# Designing a minibinder for a winged helix protein

The target is a winged helix DNA-binding domain-containing protein from Actinomycetes, and the starting design is a helical minibinder of 66 residues.

Target sequence: MARRMLCGMRHLKDDELVPALSAELGEELRAAAYARVDTVLGPARMLSPLGNYLIARPAARAAAHRITERTDVPLDAAMILGVTADALHVWRADPMLNRVGEHVGQVALDRITDLTVTPGRSWQQVTIVLVGGEKIEIEGRGAAHLLAAAYRESRAG

Starting design: MSEKLFDDLVDSFANMYLDLYGGADEDAVRAAIEEVIEEHGIGKPAEDMTMGELFQVLDWIHAKLN

Folding the sequences together gives this model.
Amino acid sequence: MARRMLCGMRHLKDDELVPALSAELGEELRAAAYARVDTVLGPARMLSPLGNYLIARPAARAAAHRITERTDVPLDAAMILGVTADALHVWRADPMLNRVGEHVGQVALDRITDLTVTPGRSWQQVTIVLVGGEKIEIEGRGAAHLLAAAYRESRAG
Amino acid sequence: MSEKLFDDLVDSFANMYLDLYGGADEDAVRAAIEEVIEEHGIGKPAEDMTMGELFQVLDWIHAKLN
């Protein structure tokens, strides 16, 4: 079951992400945040917590798969995004449970022409524009706004 | 239970509930969680709970808010 892959994942609060994942990579993350592929779930507000969790995740996984196939950017339905000096890194994660799994992959920042984060109450819209004009629209939370600042800093250097 | 454990439980379940129900009022969610922790004698960290235990607690929170 997909939830079994989350057993044994590290529990990391938002403010623990940068130090822990920098140590794992062996290089400095300038920013890191929990992120997810958004599936608008109007009916989900009427569902039990378990029903909500079970219905939303397959849709998000399908959407993430389509984005990955279209863009070659290694996303997951629920993940960590981290920005180094030269790359955007992705880890599997469960933002609901504050758990982080394995590193999935990376994409060079020179393949990204813009990375912006639109403020929100909890989940913030993250837009990644690729060379060639393709857009990835996902959500991030906590320090996600620092992903945009880190991208700009890395592009300047 | 310690103040740290209580605060961590409230933070954990607020995060989980608002992840599932992003339009919910955070102050109301936190108040409901405090009541659930006290009413059901929850005394261990969320990371020590099984998935079944987590969703049972979320069910109690959801019932108070709806």

The binder sits on the target mainly through its first and third helices. Its Leu20, Phe55 and Leu58 gather around the target's Pro49, with Leu20 and Phe55 also reaching Tyr53 and Met96. Binder residues Asp8 and Asp19 form salt bridges with the target's Lys13 and Arg36, respectively.

All structures and changes in binding described here are predictions, not measurements. Each candidate is made from the running best, initially the starting design, and compared with it. Substitutions are always in the binder, and the residues they contact belong to the target.

## F55L and D59R

Q: Phe55 rests against Pro49, Leu50, Tyr53 and Met96, while Asp59 grazes Ser48 and Pro49. Would the F55L, D59R variant bind less well?

A: Yes, less well, by prediction. The binder shifts, Leu55 keeps only Pro49 and Leu50, and Arg59 finds no steady partner. Leucine may be too small to span this patch, though arginine could share the blame.

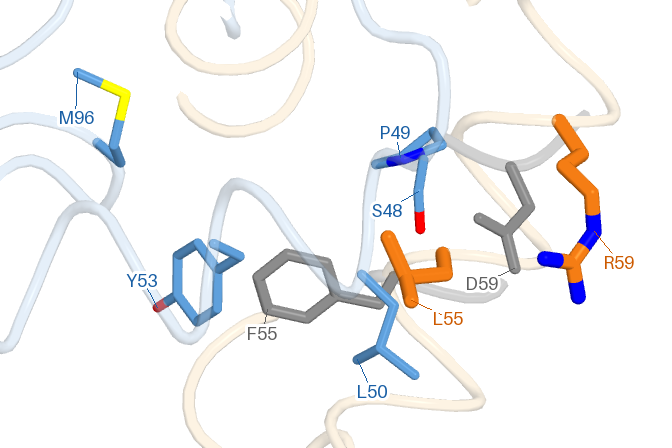
F55L and D59R near Ser48, Pro49, Leu50, Tyr53 and Met96, with old side chains gray, new ones orange and target residues blue. In every panel, a dashed line is a polar contact in that particular model; the description keeps to bonds found in a majority of the models.

## S12A and L54K

Q: Ser12 has no steady contact, and Leu54 only brushes Leu97. What is the expected effect of S12A with L54K?

A: They are expected to enhance binding, and this becomes the running best. Contacts at both positions are unchanged and do not explain the gain, although alanine generally suits a helix better than serine.

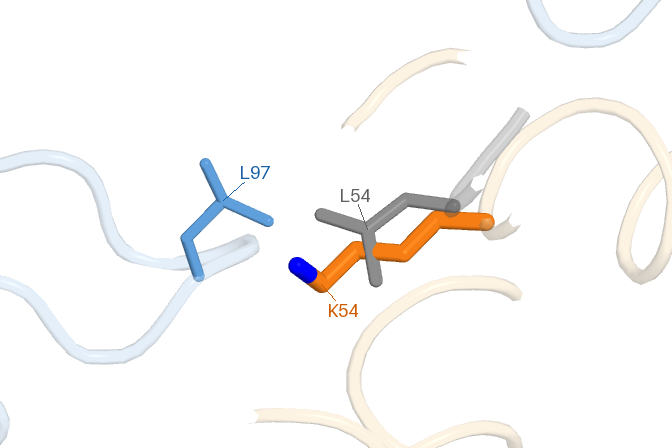
L54K beside the target's Leu97.

## L58S and D59W

Q: Leu58 lies against Pro49 and Met96, and Asp59 skims Ser48 and Pro49. Do L58S and D59W weaken binding?

A: Yes, greatly, in the model, which cannot place the binder reliably. Losing a hydrophobic contact, adding a bulky neighbor, or both could be responsible.

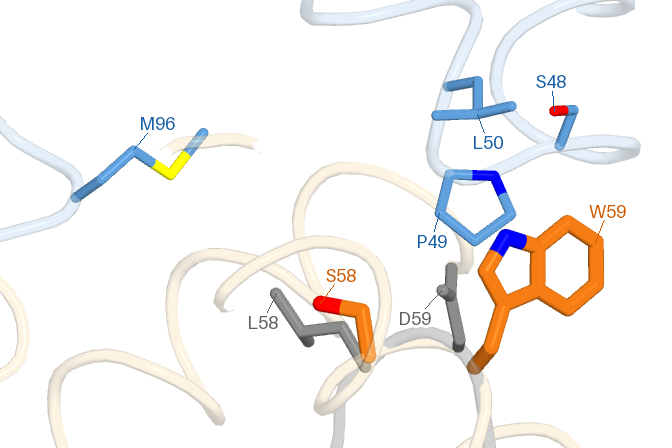
L58S and D59W near Ser48, Pro49, Leu50 and Met96.

## M51E

Q: Met51, in the third helix, touches Leu97. True or false: M51E makes a weaker binder.

A: True, it is predicted to be weaker. Glu51 keeps Leu97 and adds a salt bridge to Arg99, which may not repay the cost of putting a charge beside a hydrophobic residue.

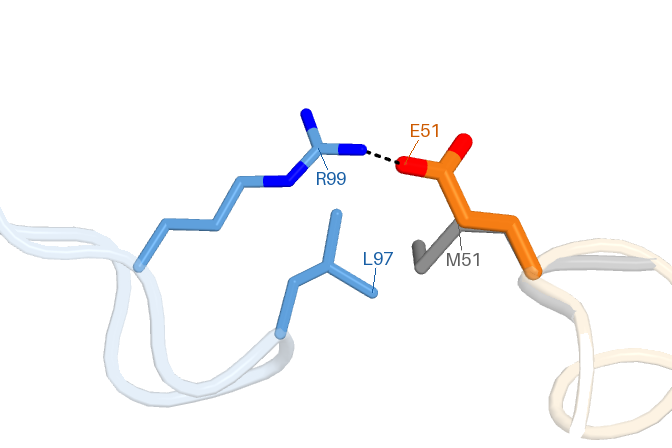
M51E with Leu97 and Arg99, the old binder laid onto the new pose.

## N15D and F55H

Q: Asn15 hydrogen-bonds to Arg141, and Phe55 covers Pro49, Leu50, Tyr53 and Met96. Do N15D and F55H raise, lower or preserve binding?

A: They lower predicted binding sharply, leaving no dependable pose. A polar histidine probably suits the hydrophobic patch poorly, but its effect cannot be separated from the aspartate's.

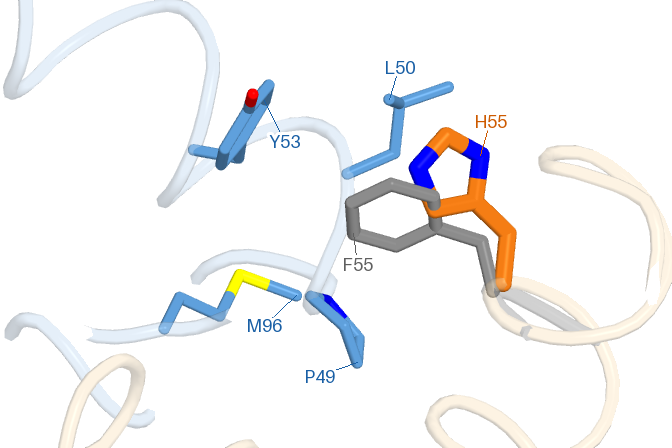
F55H near Pro49, Leu50, Tyr53 and Met96, the variant laid onto the earlier design's pose.

## D19W and G22P

Q: Asp19 holds Arg36 through a salt bridge and a backbone hydrogen bond, while Gly22, in the following loop, has no lasting contact. Would the D19W, G22P variant bind less well?

A: No, it is predicted to bind better and becomes the running best. Trp19 keeps the backbone bond and lies against Arg36, Pro95, Met96 and Trp123, and Pro22 also meets Arg36. The added buried surface plausibly outweighs the lost salt bridge, and proline may stiffen the loop.

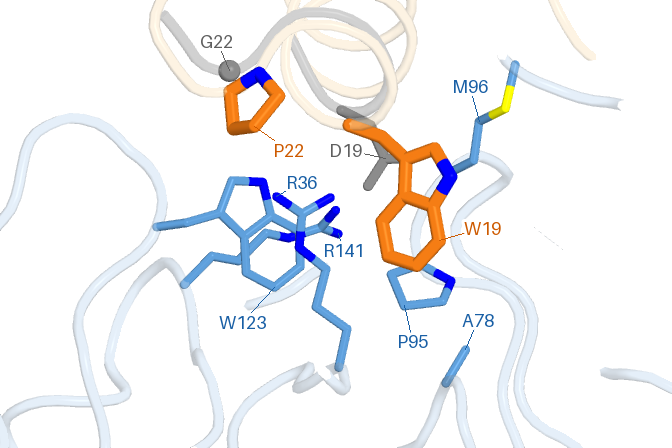
D19W and G22P near Arg36, Pro95, Met96 and Trp123.

## M51L and L58A

Q: Met51 touches Leu97, and Leu58 touches Pro49. What effect is expected from M51L with L58A?

A: They are expected to diminish binding. Both positions keep their partners, so the cause is unclear, though alanine offers Pro49 less surface.

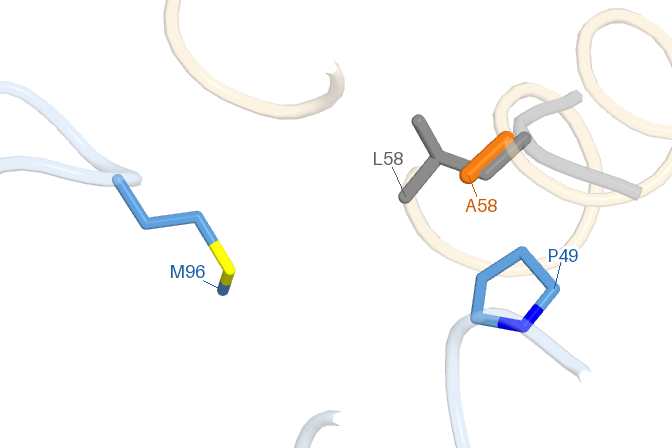
L58A near Pro49 and Met96.

## Y21F and D59S

Q: Tyr21 leans on Ala44, Arg45 and Pro49 and hydrogen-bonds to the backbone of Leu47 and Ser48. Asp59 is just within reach of Ser48 and Pro49. Do Y21F and D59S weaken binding?

A: Yes, the model says they do. Phe21 keeps the packing and adds Asn52, while Ser59 only grazes Pro49. The likely cost is the missing hydroxyl and its hydrogen bonds.

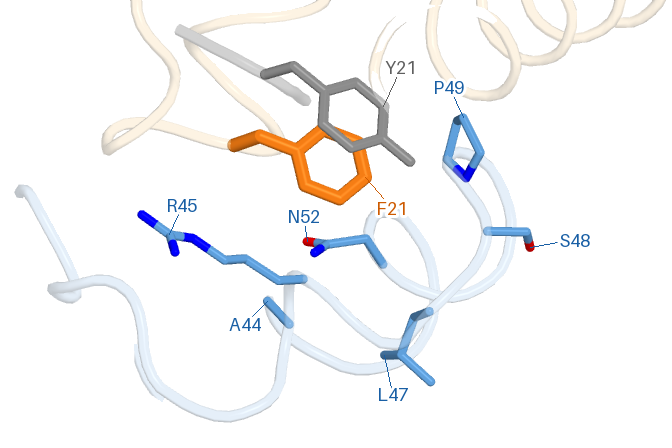
Y21F near Ala44, Arg45, Leu47, Ser48, Pro49 and Asn52.

## A24V and F55N

Q: Ala24 is a loop residue with no steady partner, and Phe55 spans Pro49, Leu50, Tyr53 and Met96. True or false: A24V with F55N weakens binding.

A: True, predicted binding is far weaker, and no reliable complex emerges. Small, polar asparagine in the hydrophobic patch is the likelier cause, though valine is not tested alone.

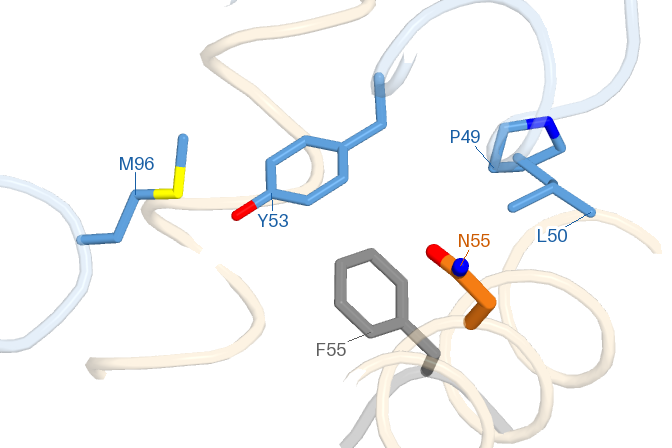
F55N near Pro49, Leu50, Tyr53 and Met96.

## L20M

Q: Leu20 nestles among Pro49, Asn52, Tyr53 and Met96, with a backbone hydrogen bond to Asn52. Does L20M raise, lower or preserve binding?

A: It lowers modelled binding greatly. Met20 loses Tyr53 and keeps the rest. So large a cost from one conservative substitution suggests that the site needs leucine's branched shape.

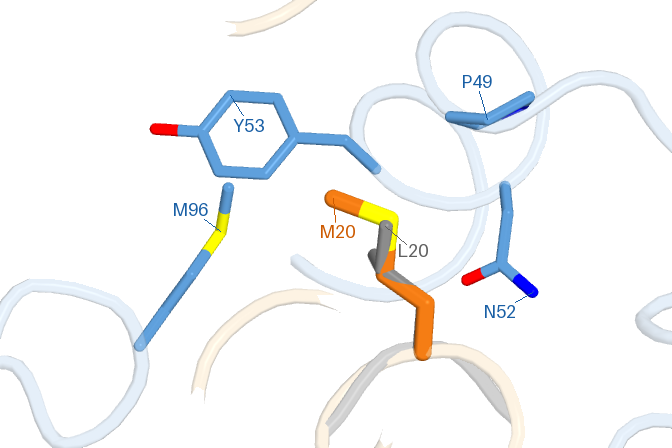
L20M among Pro49, Asn52, Tyr53 and Met96.

## Y21H and D59N

Q: Tyr21 contacts Ala44, Arg45, Pro49 and the backbone of Leu47 and Ser48, while Asp59 sits at the interface's edge. Would the Y21H, D59N variant bind less well?

A: Yes, by prediction. His21 trades those contacts for a hydrogen bond to Asn52, and Asn59 brushes Pro49. Histidine is probably too short to reach tyrosine's partners.

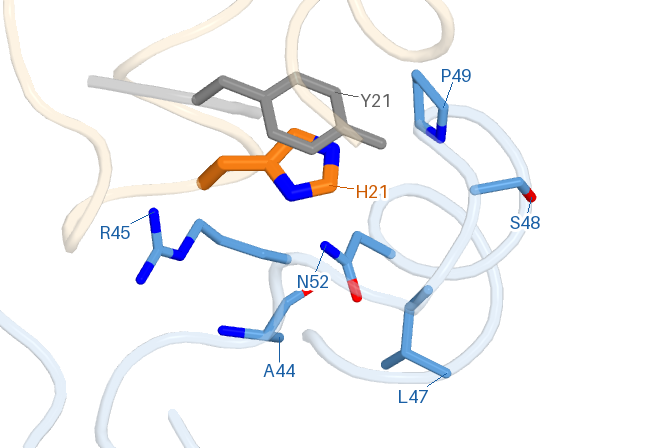
Y21H near Ala44, Arg45, Leu47, Ser48, Pro49 and Asn52.

## L18Q and L20Y

Q: Leu18 touches Ser122 and makes a backbone hydrogen bond to Trp123. Leu20 sits among Pro49, Asn52, Tyr53 and Met96. What is the expected effect of L18Q with L20Y?

A: They are expected to diminish binding severely. Gln18 loses the Trp123 bond, and Tyr20 loses Pro49 and the backbone bond to Asn52. This fits a shape-sensitive site at position 20, though both substitutions may contribute.

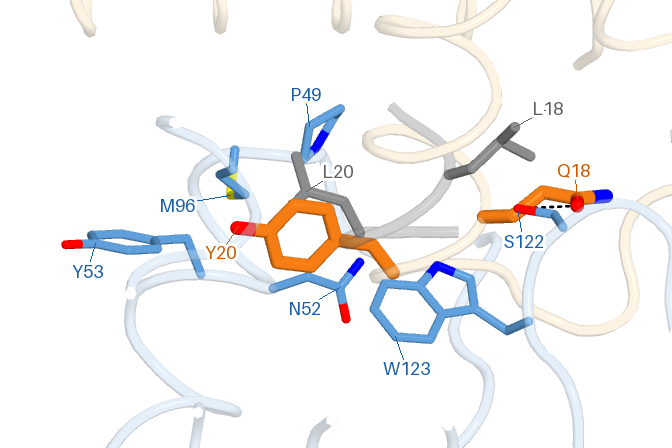
L18Q and L20Y near Pro49, Asn52, Tyr53, Met96, Ser122 and Trp123.

## Y21F and F55L

Q: Tyr21 bonds to the backbone of Leu47 and Ser48, and Phe55 covers Pro49, Leu50, Tyr53 and Met96. Do Y21F and F55L weaken binding?

A: Yes, the computed loss is large. Phe21 gives up those bonds and its contact with Ala44, while Leu55 falls short of Tyr53 and Met96. Each substitution appears earlier in a milder loss, so their costs may add up.

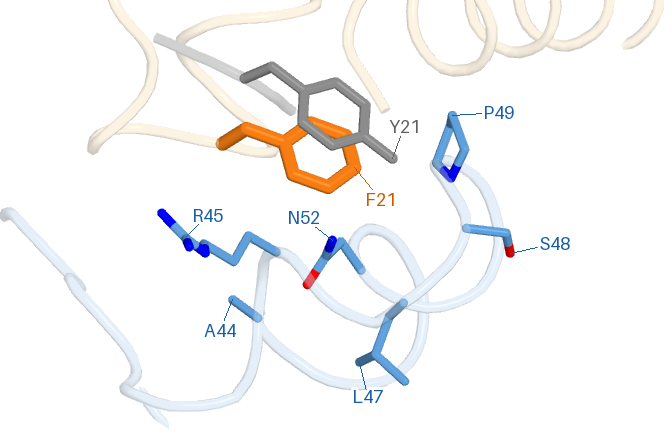
Y21F near Ala44, Arg45, Leu47, Ser48 and Pro49.

## L58I

Q: Leu58 rests on Pro49. True or false: L58I makes a weaker binder.

A: True, in the model. Ile58 still meets Pro49, but Trp19 loses Pro95, Tyr21 its bond to Ser48, and Pro22 its contact with Arg36, while other contacts form. Branching nearer the backbone may alter how the binder sits.

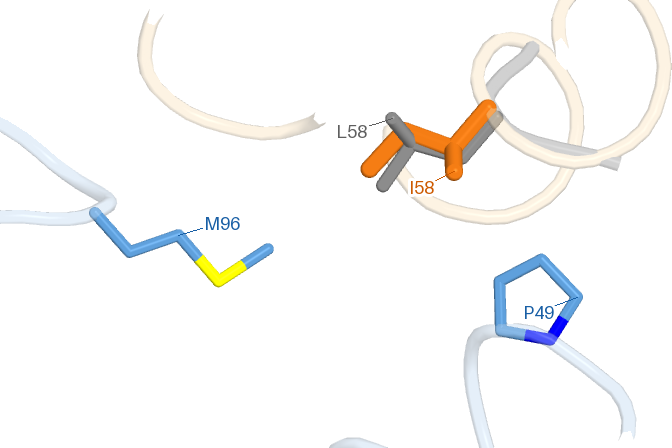
L58I near Pro49 and Met96.

## N15H

Q: In the running best, Asn15 of the first helix hydrogen-bonds to Asn98. Does N15H raise, lower or preserve binding?

A: It raises predicted binding and becomes the running best. His15 lies against His11, Tyr34 and Pro95. Trp19 gains Ala56, although it and Leu20 lose Met96. A flat ring seems to serve better here than the amide's hydrogen bond.

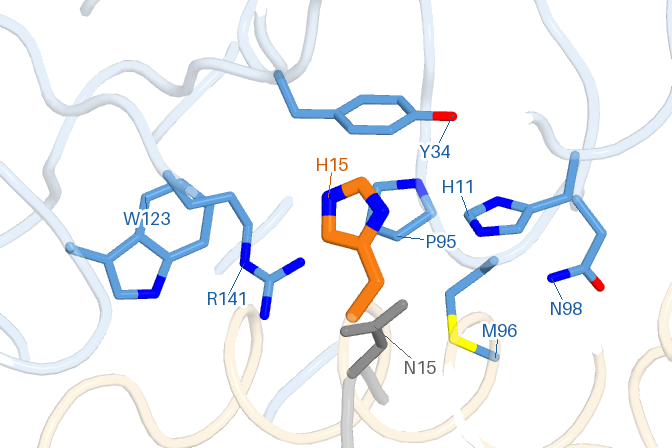
N15H near His11, Tyr34, Pro95 and Asn98.

## A12S and W19Y

Q: Ala12 now touches His11, and Trp19 contacts Arg36, Ala56, Arg57, Ala78, Pro95 and Trp123. Would the A12S, W19Y variant bind less well?

A: Yes, it is predicted to. Ser12 loses His11, and Tyr19 gains Met96 but misses Ala56, Arg57 and Ala78. The binder shifts, and His15 leaves Tyr34 and Pro95. The smaller ring may underfill the site, though serine could also matter.

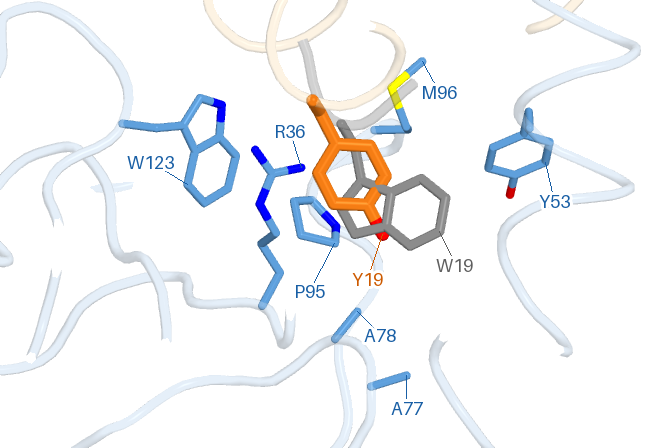
W19Y near Arg36, Ala78, Pro95, Met96 and Trp123.

## E47D

Q: Glu47, in a binder loop, lies against Arg10. What is the expected effect of E47D?

A: It is expected to diminish binding. Asp47 hydrogen-bonds to His11 instead, and the binder's Lys54 loses its contacts with Met96 and Asn98. The charge is unchanged, so reach probably matters.

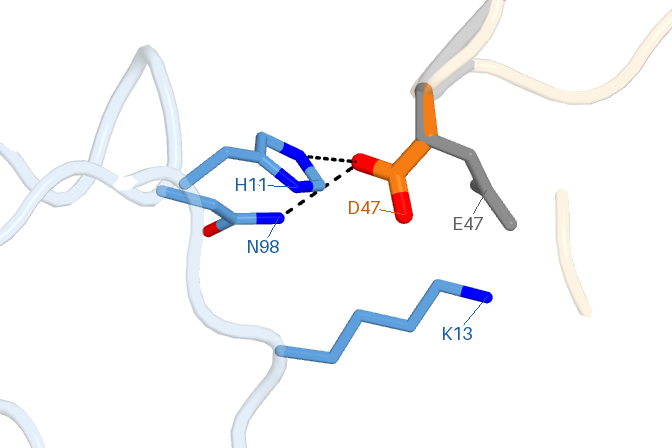
E47D near His11, Lys13 and Asn98, the old binder laid onto the new pose.

## P22F and N66H

Q: Pro22 touches Arg36, and the terminal Asn66 skims Arg45. Do P22F and N66H weaken binding?

A: Yes, by prediction. Phe22 still meets Arg36, and His66 has no steady partner. The contacts explain little, though the loop may miss proline's rigidity.

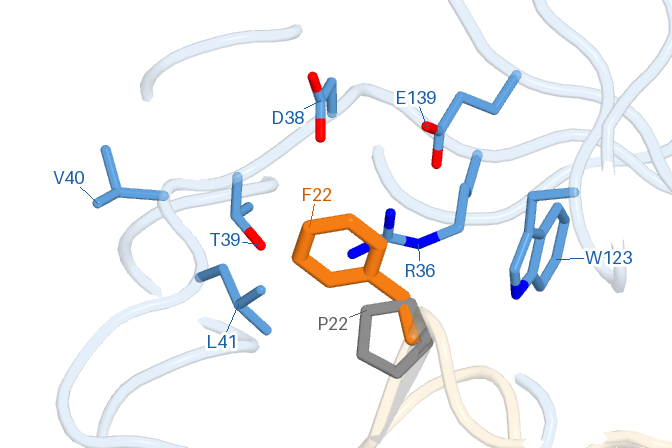
P22F near Arg36 and Trp123.

## W19L and H62D

Q: Trp19 reaches from Arg36 and Trp123 to Ala56, Arg57, Ala78 and Pro95, and His62 rests on Pro49. True or false: W19L with H62D weakens binding.

A: True, predicted binding falls steeply. Leu19 touches only Arg36, Met96 and Trp123, and the binder shifts, again moving His15 off Tyr34 and Pro95. Leucine probably leaves the site underfilled, and Asp62, still against Pro49, may add the cost of a charge on a nonpolar surface.

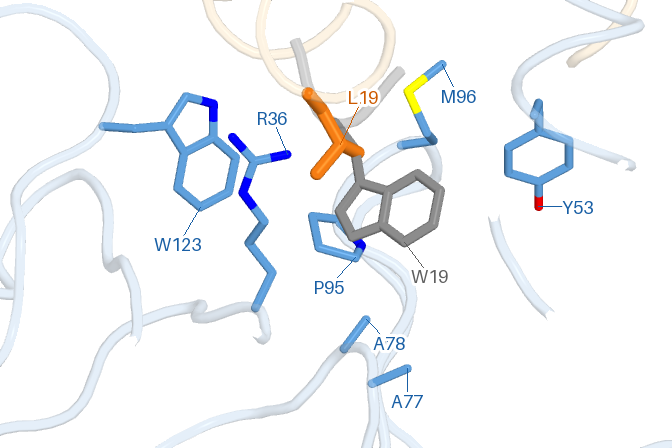
W19L near Arg36, Ala78, Pro95, Met96 and Trp123.

## The final design

The best design overall is the N15H candidate, which also carries S12A, L54K, D19W and G22P. It is predicted to bind far better than the starting design, and its interface is modelled with confidence.

Final design: MSEKLFDDLVDAFAHMYLWLYPGADEDAVRAAIEEVIEEHGIGKPAEDMTMGEKFQVLDWIHAKLN

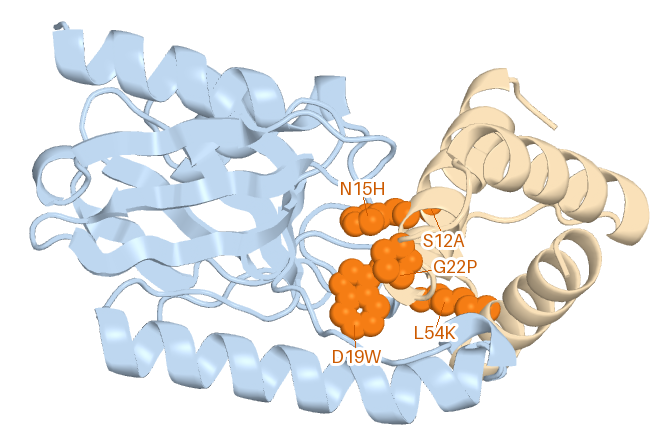
The final complex, with the target pale blue, the binder pale orange and side chains that differ from the start as orange spheres.

## What this target wants

The predictions favor close hydrophobic packing around the target's Pro49, Tyr53 and Met96. On the binder, that means leucine at positions 20 and 58, where even similar side chains do worse, and phenylalanine at 55. Position 21 appears to need tyrosine, whose hydroxyl can reach the backbone of Leu47 and Ser48.

Nearby, they favor rings: histidine at 15 against the target's His11, Tyr34 and Pro95, and tryptophan at 19 between Arg36, Pro95 and Trp123. Binder residues Ala12, Pro22 and Lys54 are worth keeping, though each is tested only in pairs, as are the changes at 19, 21 and 55. Glu47 and Met51 also outperform the replacements tried.

The predictions argue against smaller or more polar side chains at 19, 55 and 58, and against judging a substitution by a new salt bridge alone. On this surface, fit appears to count for more than added charge pairing.